Edits to a minibinder against a zinc carboxypeptidase-related protein

The target is a zinc carboxypeptidase-related protein from Pseudomonadota.

Target sequence: MYPKIHFPVNELNKIQQLIELGGGNVQHEILDTVEFRGYRLPLYLIKVGAAGPDKPALALTGGVHGLEKIGTQVILAFMESLLKQLTWDEGLKEELNHLQLYFLPALNPAGMMRKTRANGNGIDLMRNAPVDAEARVPPLLGGHRLTTRIPWYRGQKGQSMEKEAVALCDFIRERLFPAPFSMALDCHSGFGFNDQIWFPYAYSKEPIFHLPEIFALRNLLFETYPNHVYTFEPQSRVYTSHGDLWDYLYMEAKTANRLFLPITMEMGSWLWIKKNPRQLIQLLGFFHPVLPHRLRRVLRRHLIFIDFLKNAVRSYGNWLPDKRQRKHYELAALSLWYES

Starting binder sequence: GESMANMNLTREELREVIRQLQEGLDELRGKGDFNERLRRFFRRIEAIFERARRLFEEGRDPREIDRLLFIIMMLILQYIKMVAYFKRLRKALQ

Co-folded model of the target and the binder:
């Protein structure tokens, strides 16, 4: 057993505690380490459930942006509850024999320590992939190559992807692509009215090939939880951006004929601003709530969605469309998301 | 923290940010005109941007200007999201 390390990032210390709590129910590894301000910050990966690649896989990723700690906190809250439930819930234990469940809660621990959107090198990991948008992006916000001092910095043209981005991509390729069906849920927070579920593309206004499968997932969510609050739409319907890691991975999976569907949970912070005007003056409040009881309400809502997604991925054969349904779903999805 | 309040941009960087924000605002003008609240919100963004441009032209402290420009960038993002949301809502009510 490794000696316990105290990190200046509380979420890394929590991950260590949860690995210990999980005991024999978890496998863990360090995908890479990032050196920042004299600290060696590990990129923890935790796995529960099925061992073999023949089972469907779900990855829960967070902390891609260091300011957006709520994404990490949602994942850690779900993981803690799941690990505690495994001590007494035989039903859950049986369910996890049929699902590979991965946690990558803090992809950007240097950014978390730095308290920035970017990583330790000033690069926005969600703008860092070698994918250029097909259309004009929002100024600066959609990705730029001007300076590390402005958020949304892509890195220099031709520069290799950052260690954190490479670690994520290698993990997804190695562990998720081989599964018969896999999804990633990337947990972000942002400036906005509503909680949102986004799917590819960010770089293009064209629909993905697996639009029918995403539409089927939407229908399953809307039927199962008709009172949910999420909008559910392609990211490019909202805005386009350069360098999106999930576009990059989705296109690679599709080229390799693998069924991998990344989606993003964009947790809105606008509601909290309406109820606490002082947070409007401090822009950090848009990315991390300052009121603990409001944080608990936000966590509960999103934990329900994560649990839904876990069960949907485990049961993928019951709702993914067949060839005839795909044609029907494609037409409906195009009408819903791609007609003006 | 260091993340949001002061980017410490040089005057050349400020000029380029102002240029790119002007181009972005010109492209977005009118996109929300189907909704009165969106139209008012955009006009407010333009007013704040004009204030930032005026302060830059007057040679004011770069730190005051870069904070204002960052706020404008966040407001532009909110505007884009709101336009998409209200277009979706409008379609659903037809």

All structures and binding effects described here are computed, and none is measured.

1. The design E2->Q/L9->I/T10->K ranks worse than the starting binder, which remains the template. In the binder's N-terminal loop, E2 rests on target T116, L9 lies against target I150, and T10 grazes target R149. None of the replacements holds a steady contact, and binder M7 also leaves target I150. A loosened loop is a plausible cause, though no single edit can be blamed.

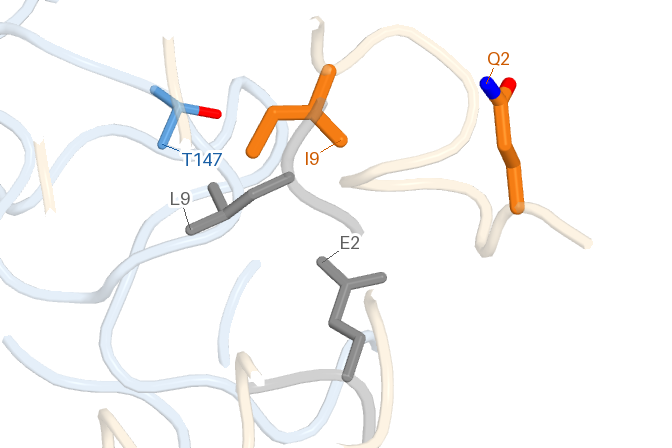
E2->Q/L9->I near target T147, with the old binder overlaid on the new pose; old side chains are gray, new ones orange and target residues blue. Each close-up shows one of several predicted models, with close polar atoms joined by dashes; some don't hold up in repeat predictions, and the text doesn't count them.

2. With M4->E/F49->Y, predicted affinity is about unchanged, and the template stays. Binder loop residue 4 gives up hydrophobic contact with target L283 and L284, settles against target R117 and P151, and hydrogen-bonds to the R117 backbone. The loss and gain may offset each other. Position 49, in helix 2, has no stable target contact with either ring.

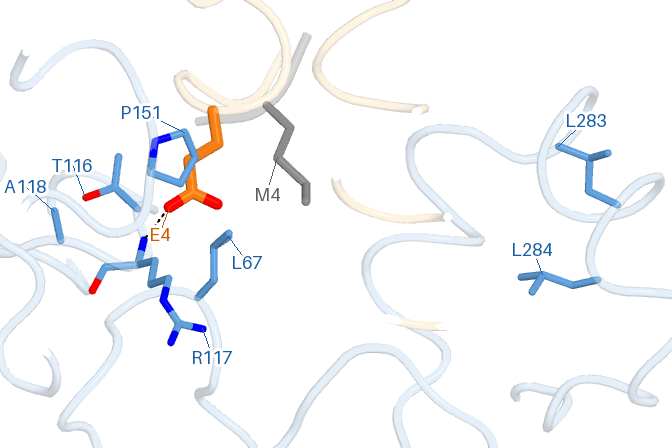
M4->E among target T116, R117, P151, L283 and L284.

3. L77->E/Q78->M scores above the template and replaces it. In binder helix 3, Q78 touches target F191 and hydrogen-bonds to the target G192 backbone. M78 forgoes that bond but reaches target W272, L280 and L284 as well as F191, a nonpolar patch suited to a flexible, hydrophobic side chain. E77 keeps the leucine's contact with target L141 but loses target Y239, while R37 and L38 in binder helix 2 meet target F287. The wider hydrophobic contact may explain the gain, but neither edit is tested alone.

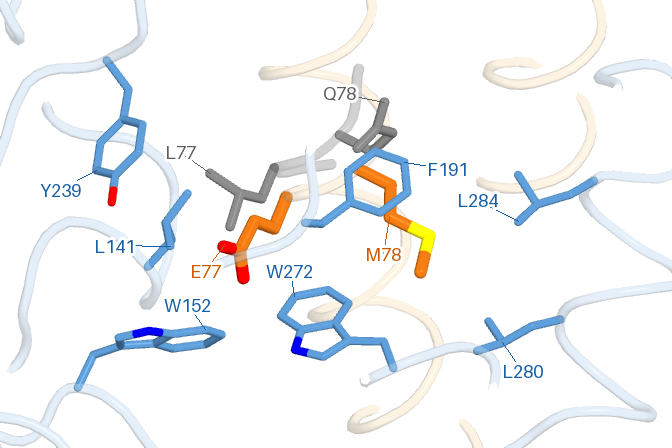
L77->E/Q78->M with target L141, F191, Y239, W272, L280 and L284.

4. M73->P/R88->Y is predicted to be tolerated, with no gain, and is not kept. Both sites are in binder helix 3. Proline, which usually strains a helix, still touches target L140 and W152 but loses I150. Y88 stays against target T231 and E233, exchanging the arginine's salt bridge to E233 for a hydrogen bond to the target F232 backbone, which may compensate.

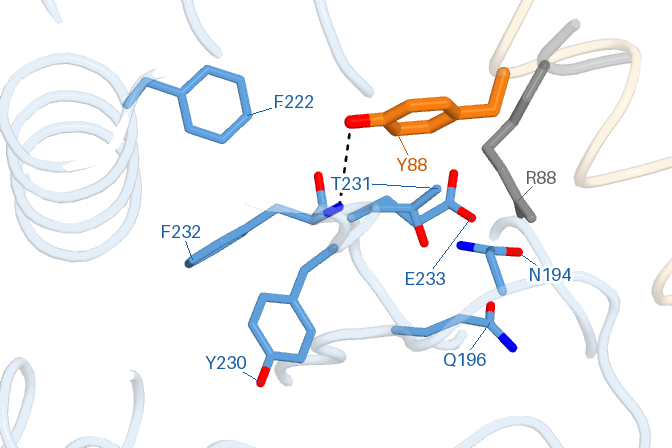
R88->Y beside target T231, F232 and E233.

5. The design M7->Y/R37->A ranks level with the template, which is retained. In the binder loop, the tyrosine adds target P151 to the methionine's contacts with target R149 and I150. In helix 2, alanine still touches target F286 and F287, suggesting that this contact does not need arginine's length or charge.

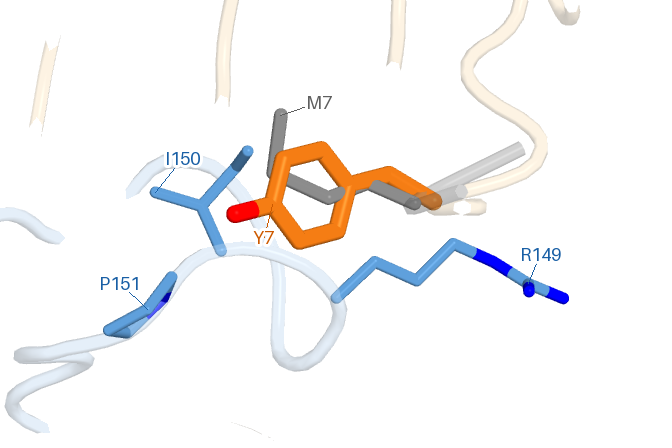
M7->Y with target R149, I150 and P151.

6. L21->K/E77->R is far less likely to bind, by the model, and is dropped. In the template, L21 of helix 1 and E77 of helix 3 lie against target L140 and L141, respectively. The variant cannot be placed reliably, so its contacts are unknown. Positive charges beside these leucines may be costly to bury, but either edit could be responsible.

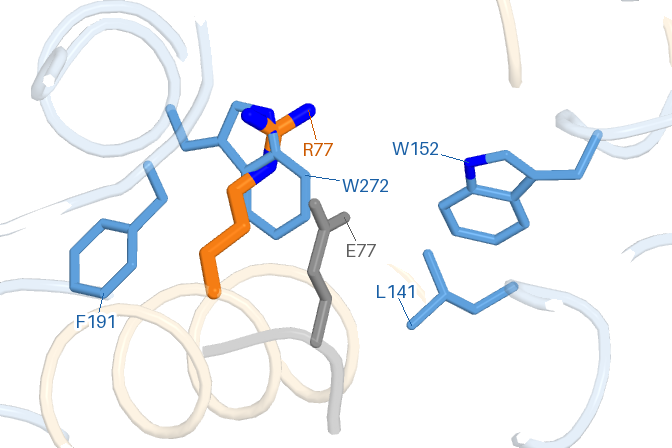
E77->R near target L141, W152, F191 and W272, with the variant overlaid on the template's pose.

7. Predicted affinity falls sharply with T10->W/L75->F, and the template stands. Binder T10 only brushes target R149, whereas L75 in helix 3 sits against target L280 and L283. No dependable binding pose emerges for the variant. Either bulky ring might crowd the interface or disturb the binder's fold.

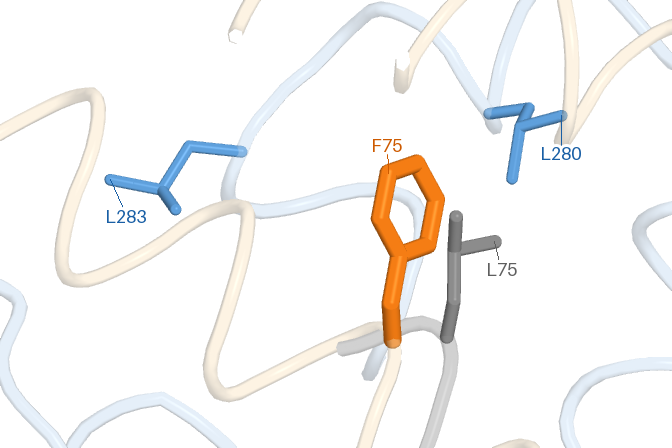
L75->F beside target L280 and L283.

8. E27->I/E77->H/Y85->W scores about the same as the template and is set aside. In helix 1, I27 still touches target R136 but cannot form the glutamate's salt bridge. In helix 3, H77 keeps contact with target L141, and W85 lies on target F193 and N194 as the tyrosine does. The salt bridge from position 27 thus appears dispensable in this combination.

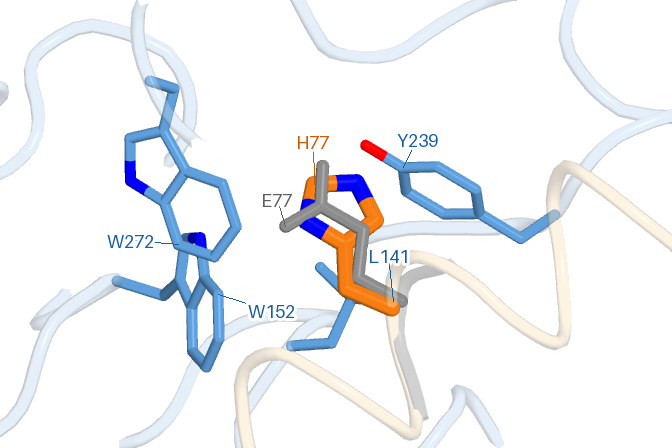
E77->H with target L141, W152, Y239 and W272.

9. R44->M/M78->R/F86->S leaves predicted affinity essentially unchanged and is not adopted. Binder position 44 in helix 2 loses target L283, and position 86 in helix 3 loses target F193 and F287. The pose shifts, and R78 keeps target F191 while exchanging W272, L280 and L284 for F193 and W270. Arginine's long chain and flat charged group can lie against aromatic rings, which may be why it can stand in for methionine.

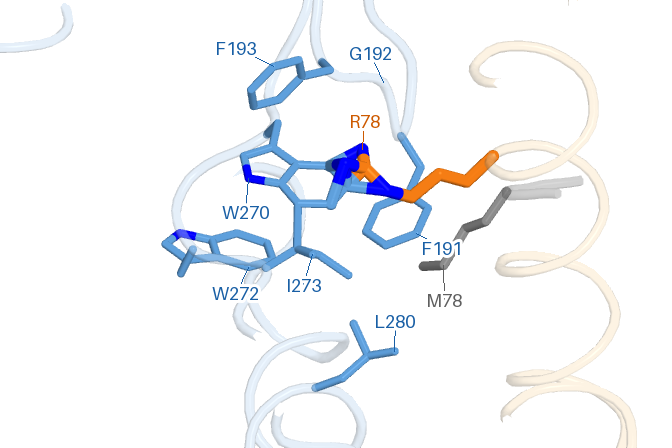
M78->R among target F191, F193, W270, W272 and L280.

10. The design Q20->R/Y85->F ranks neither better nor worse, so the template is unchanged. In helix 1, Q20 skims target P139, L140 and L146, while R20 rests on L146. F85, lacking the hydroxyl, loses target N194 but keeps F193. Together with design 8, this suggests that several aromatic side chains suit binder position 85.

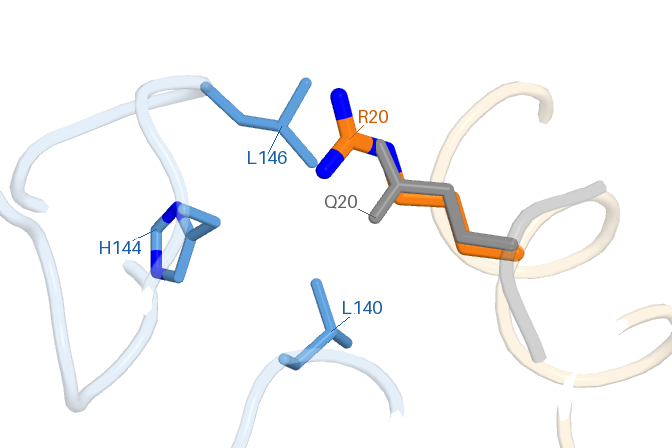
Q20->R near target L140, H144 and L146.

11. L21->P/R37->N/L38->A is predicted to be severely damaging and is discarded. Binder position 21 loses target L140, position 37 loses target F286 and F287, and position 38 loses F287. The pose shifts, and binder F41 also leaves target L284, F286 and F287. Proline may distort helix 1 while the smaller residues loosen helix 2. As in design 6, the loss of L21 is suspect but not isolated.

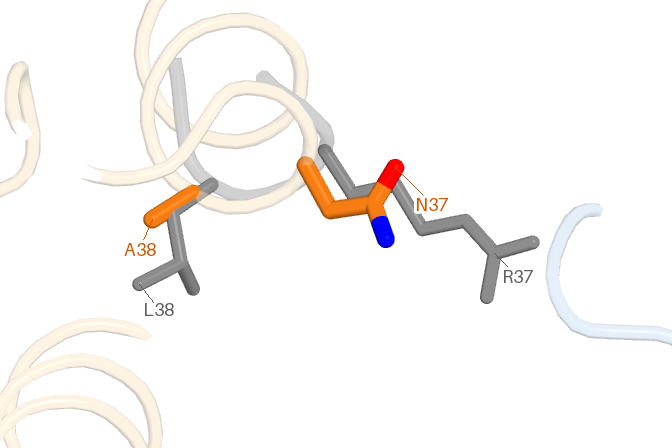
R37->N/L38->A, with the old binder overlaid on the new pose and no target residue close enough to be drawn.

12. M73->W/E77->V scores far below the template and is not kept. W73 touches the same target residues as the methionine, L140, I150 and W152, and V77 still meets target L141, so these contacts do not explain the drop. Elsewhere, binder M7, L21 and R37 lose target I150, L140 and F287, respectively. The tryptophan's bulk may displace neighbors, or the branched valine may suit helix 3 poorly.

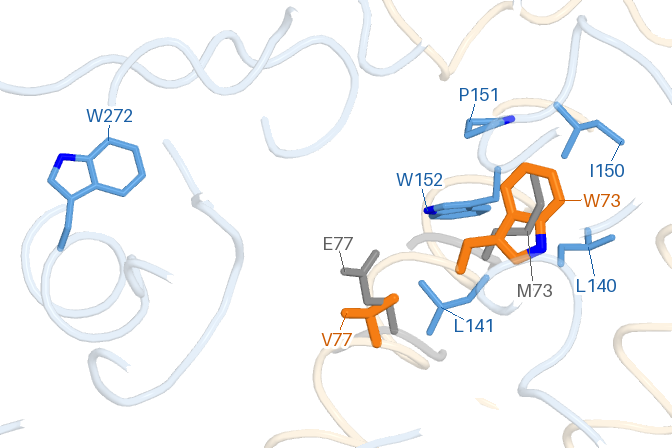
M73->W/E77->V with target L140, L141, I150, P151 and W152.

13. By the model, E23->A/L75->E is about as likely to bind as the template, which stays. Alanine removes a salt bridge from helix 1 to target R136, and E75 no longer touches target L280 and L283. Both interactions appear expendable. The drop in design 7 is therefore hard to attribute simply to losing the contacts of binder L75.

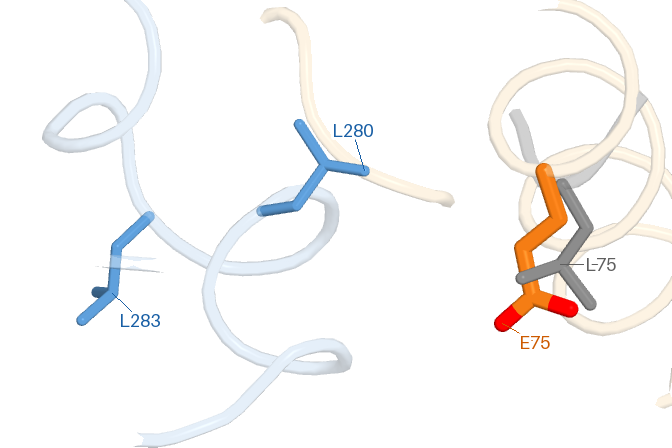
L75->E near target L280 and L283.

14. M4->E/I76->K/E77->L ranks far worse, and the template is retained. Binder M4 and I76 have no lasting target contact in the template, E77 touches target L141, and the variant's pose is too uncertain to read. M4->E is tolerated in design 2, and L77 is the starting residue, so suspicion falls on I76->K. Position 76 touches target L141 in the starting complex, and a charge may suit that nonpolar setting poorly.

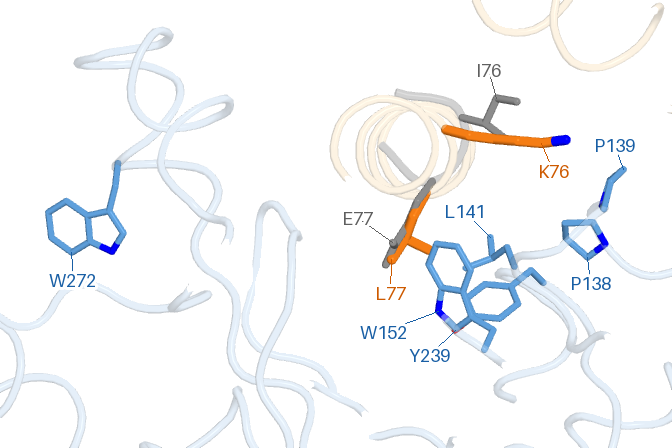
I76->K/E77->L near target P138, P139, L141, W152 and Y239.

15. Predicted affinity rises with M4->E/L14->R/E27->D, and this design becomes the template. Where M4 has no steady partner, E4 rests on target T116 and hydrogen-bonds to the target R117 backbone. In helix 1, position 14 stays out of contact, and the shorter D27 keeps the salt bridge to target R136 but no longer packs against it. Binder Q20 and M73 gain target L140 and P151, respectively. Anchoring the loop may help, but the same hydrogen bond accompanies no gain in design 2, so the credit stays with the combination.

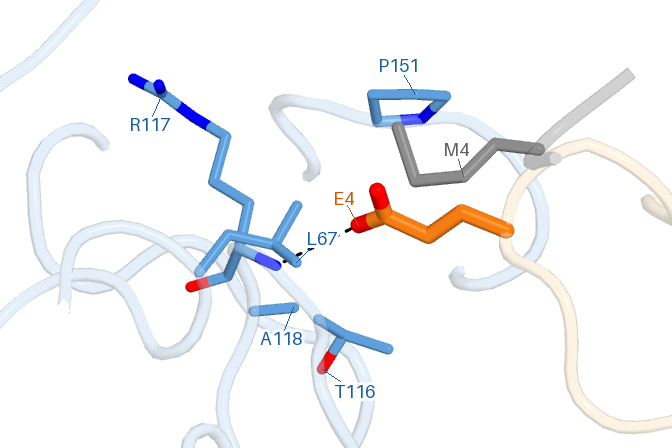
M4->E with target L67, T116, R117, A118 and P151.

16. E2->M/R44->N is predicted to be neutral and is not carried forward. Neither binder position 2, in the loop, nor 44, in helix 2, holds a target contact before or after the edits, consistent with the unchanged ranking.

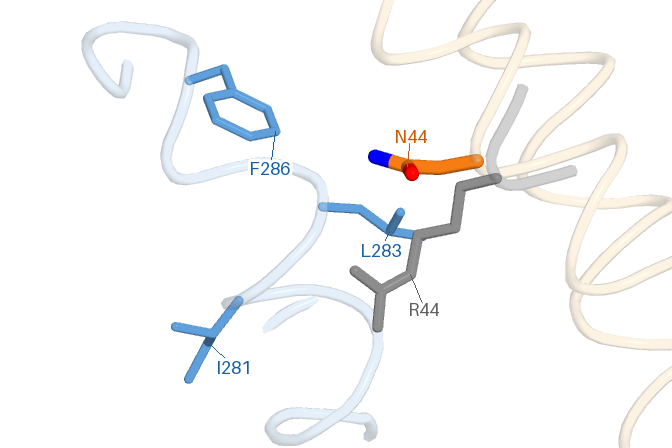
R44->N near target I281, L283 and F286.

Design 15 is the best overall. It carries M4->E/L14->R/E27->D/L77->E/Q78->M, ranks far better than the starting binder, and has a confidently predicted interface.

Final binder sequence: GESEANMNLTREERREVIRQLQEGLDDLRGKGDFNERLRRFFRRIEAIFERARRLFEEGRDPREIDRLLFIIMMLIEMYIKMVAYFKRLRKALQ

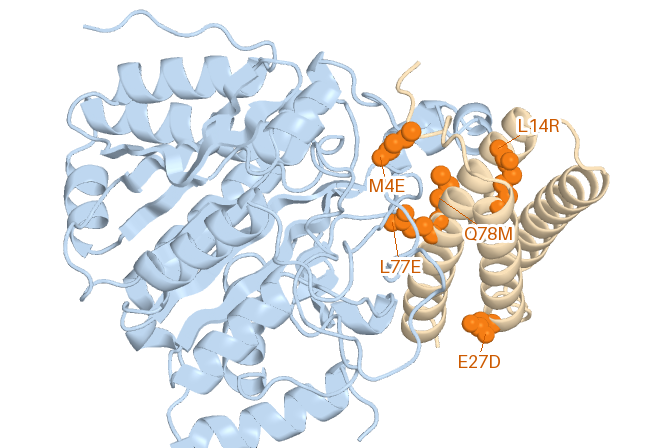
The final complex, with the target pale blue, the binder pale orange and side chains that differ from the start as orange spheres.

The predictions favor a binder that covers two largely nonpolar regions of this target. Binder M7, L9, V17, L21, F70, M73 and M74 supply hydrophobic side chains to target L140 and I150 to W152. Binder M78, M82, Y85 and F86 cover target F191, F193 and L280. Position 78 appears to suit a long side chain, methionine or arginine, and position 85 an aromatic ring. Position 77, against target L141, accepts glutamate or histidine.

Polar contacts complete the modelled interface. Binder E4 bonds to the target R117 backbone, E13 pairs with target R149, E23 and D27 with target R136, K81 with target E266, and R88 with target E233. The salt bridges from positions 23, 27 and 88 can each be lost in designs that rank no worse, and those from 13 and 81 are untested.

The predictions disfavor edits that detach the N-terminal loop, lysine or proline at binder position 21, positive charge at 76 or 77, valine at 77, and large rings at 10, 73 or 75. Each of these warnings comes from combined edits, so none is established for a single position.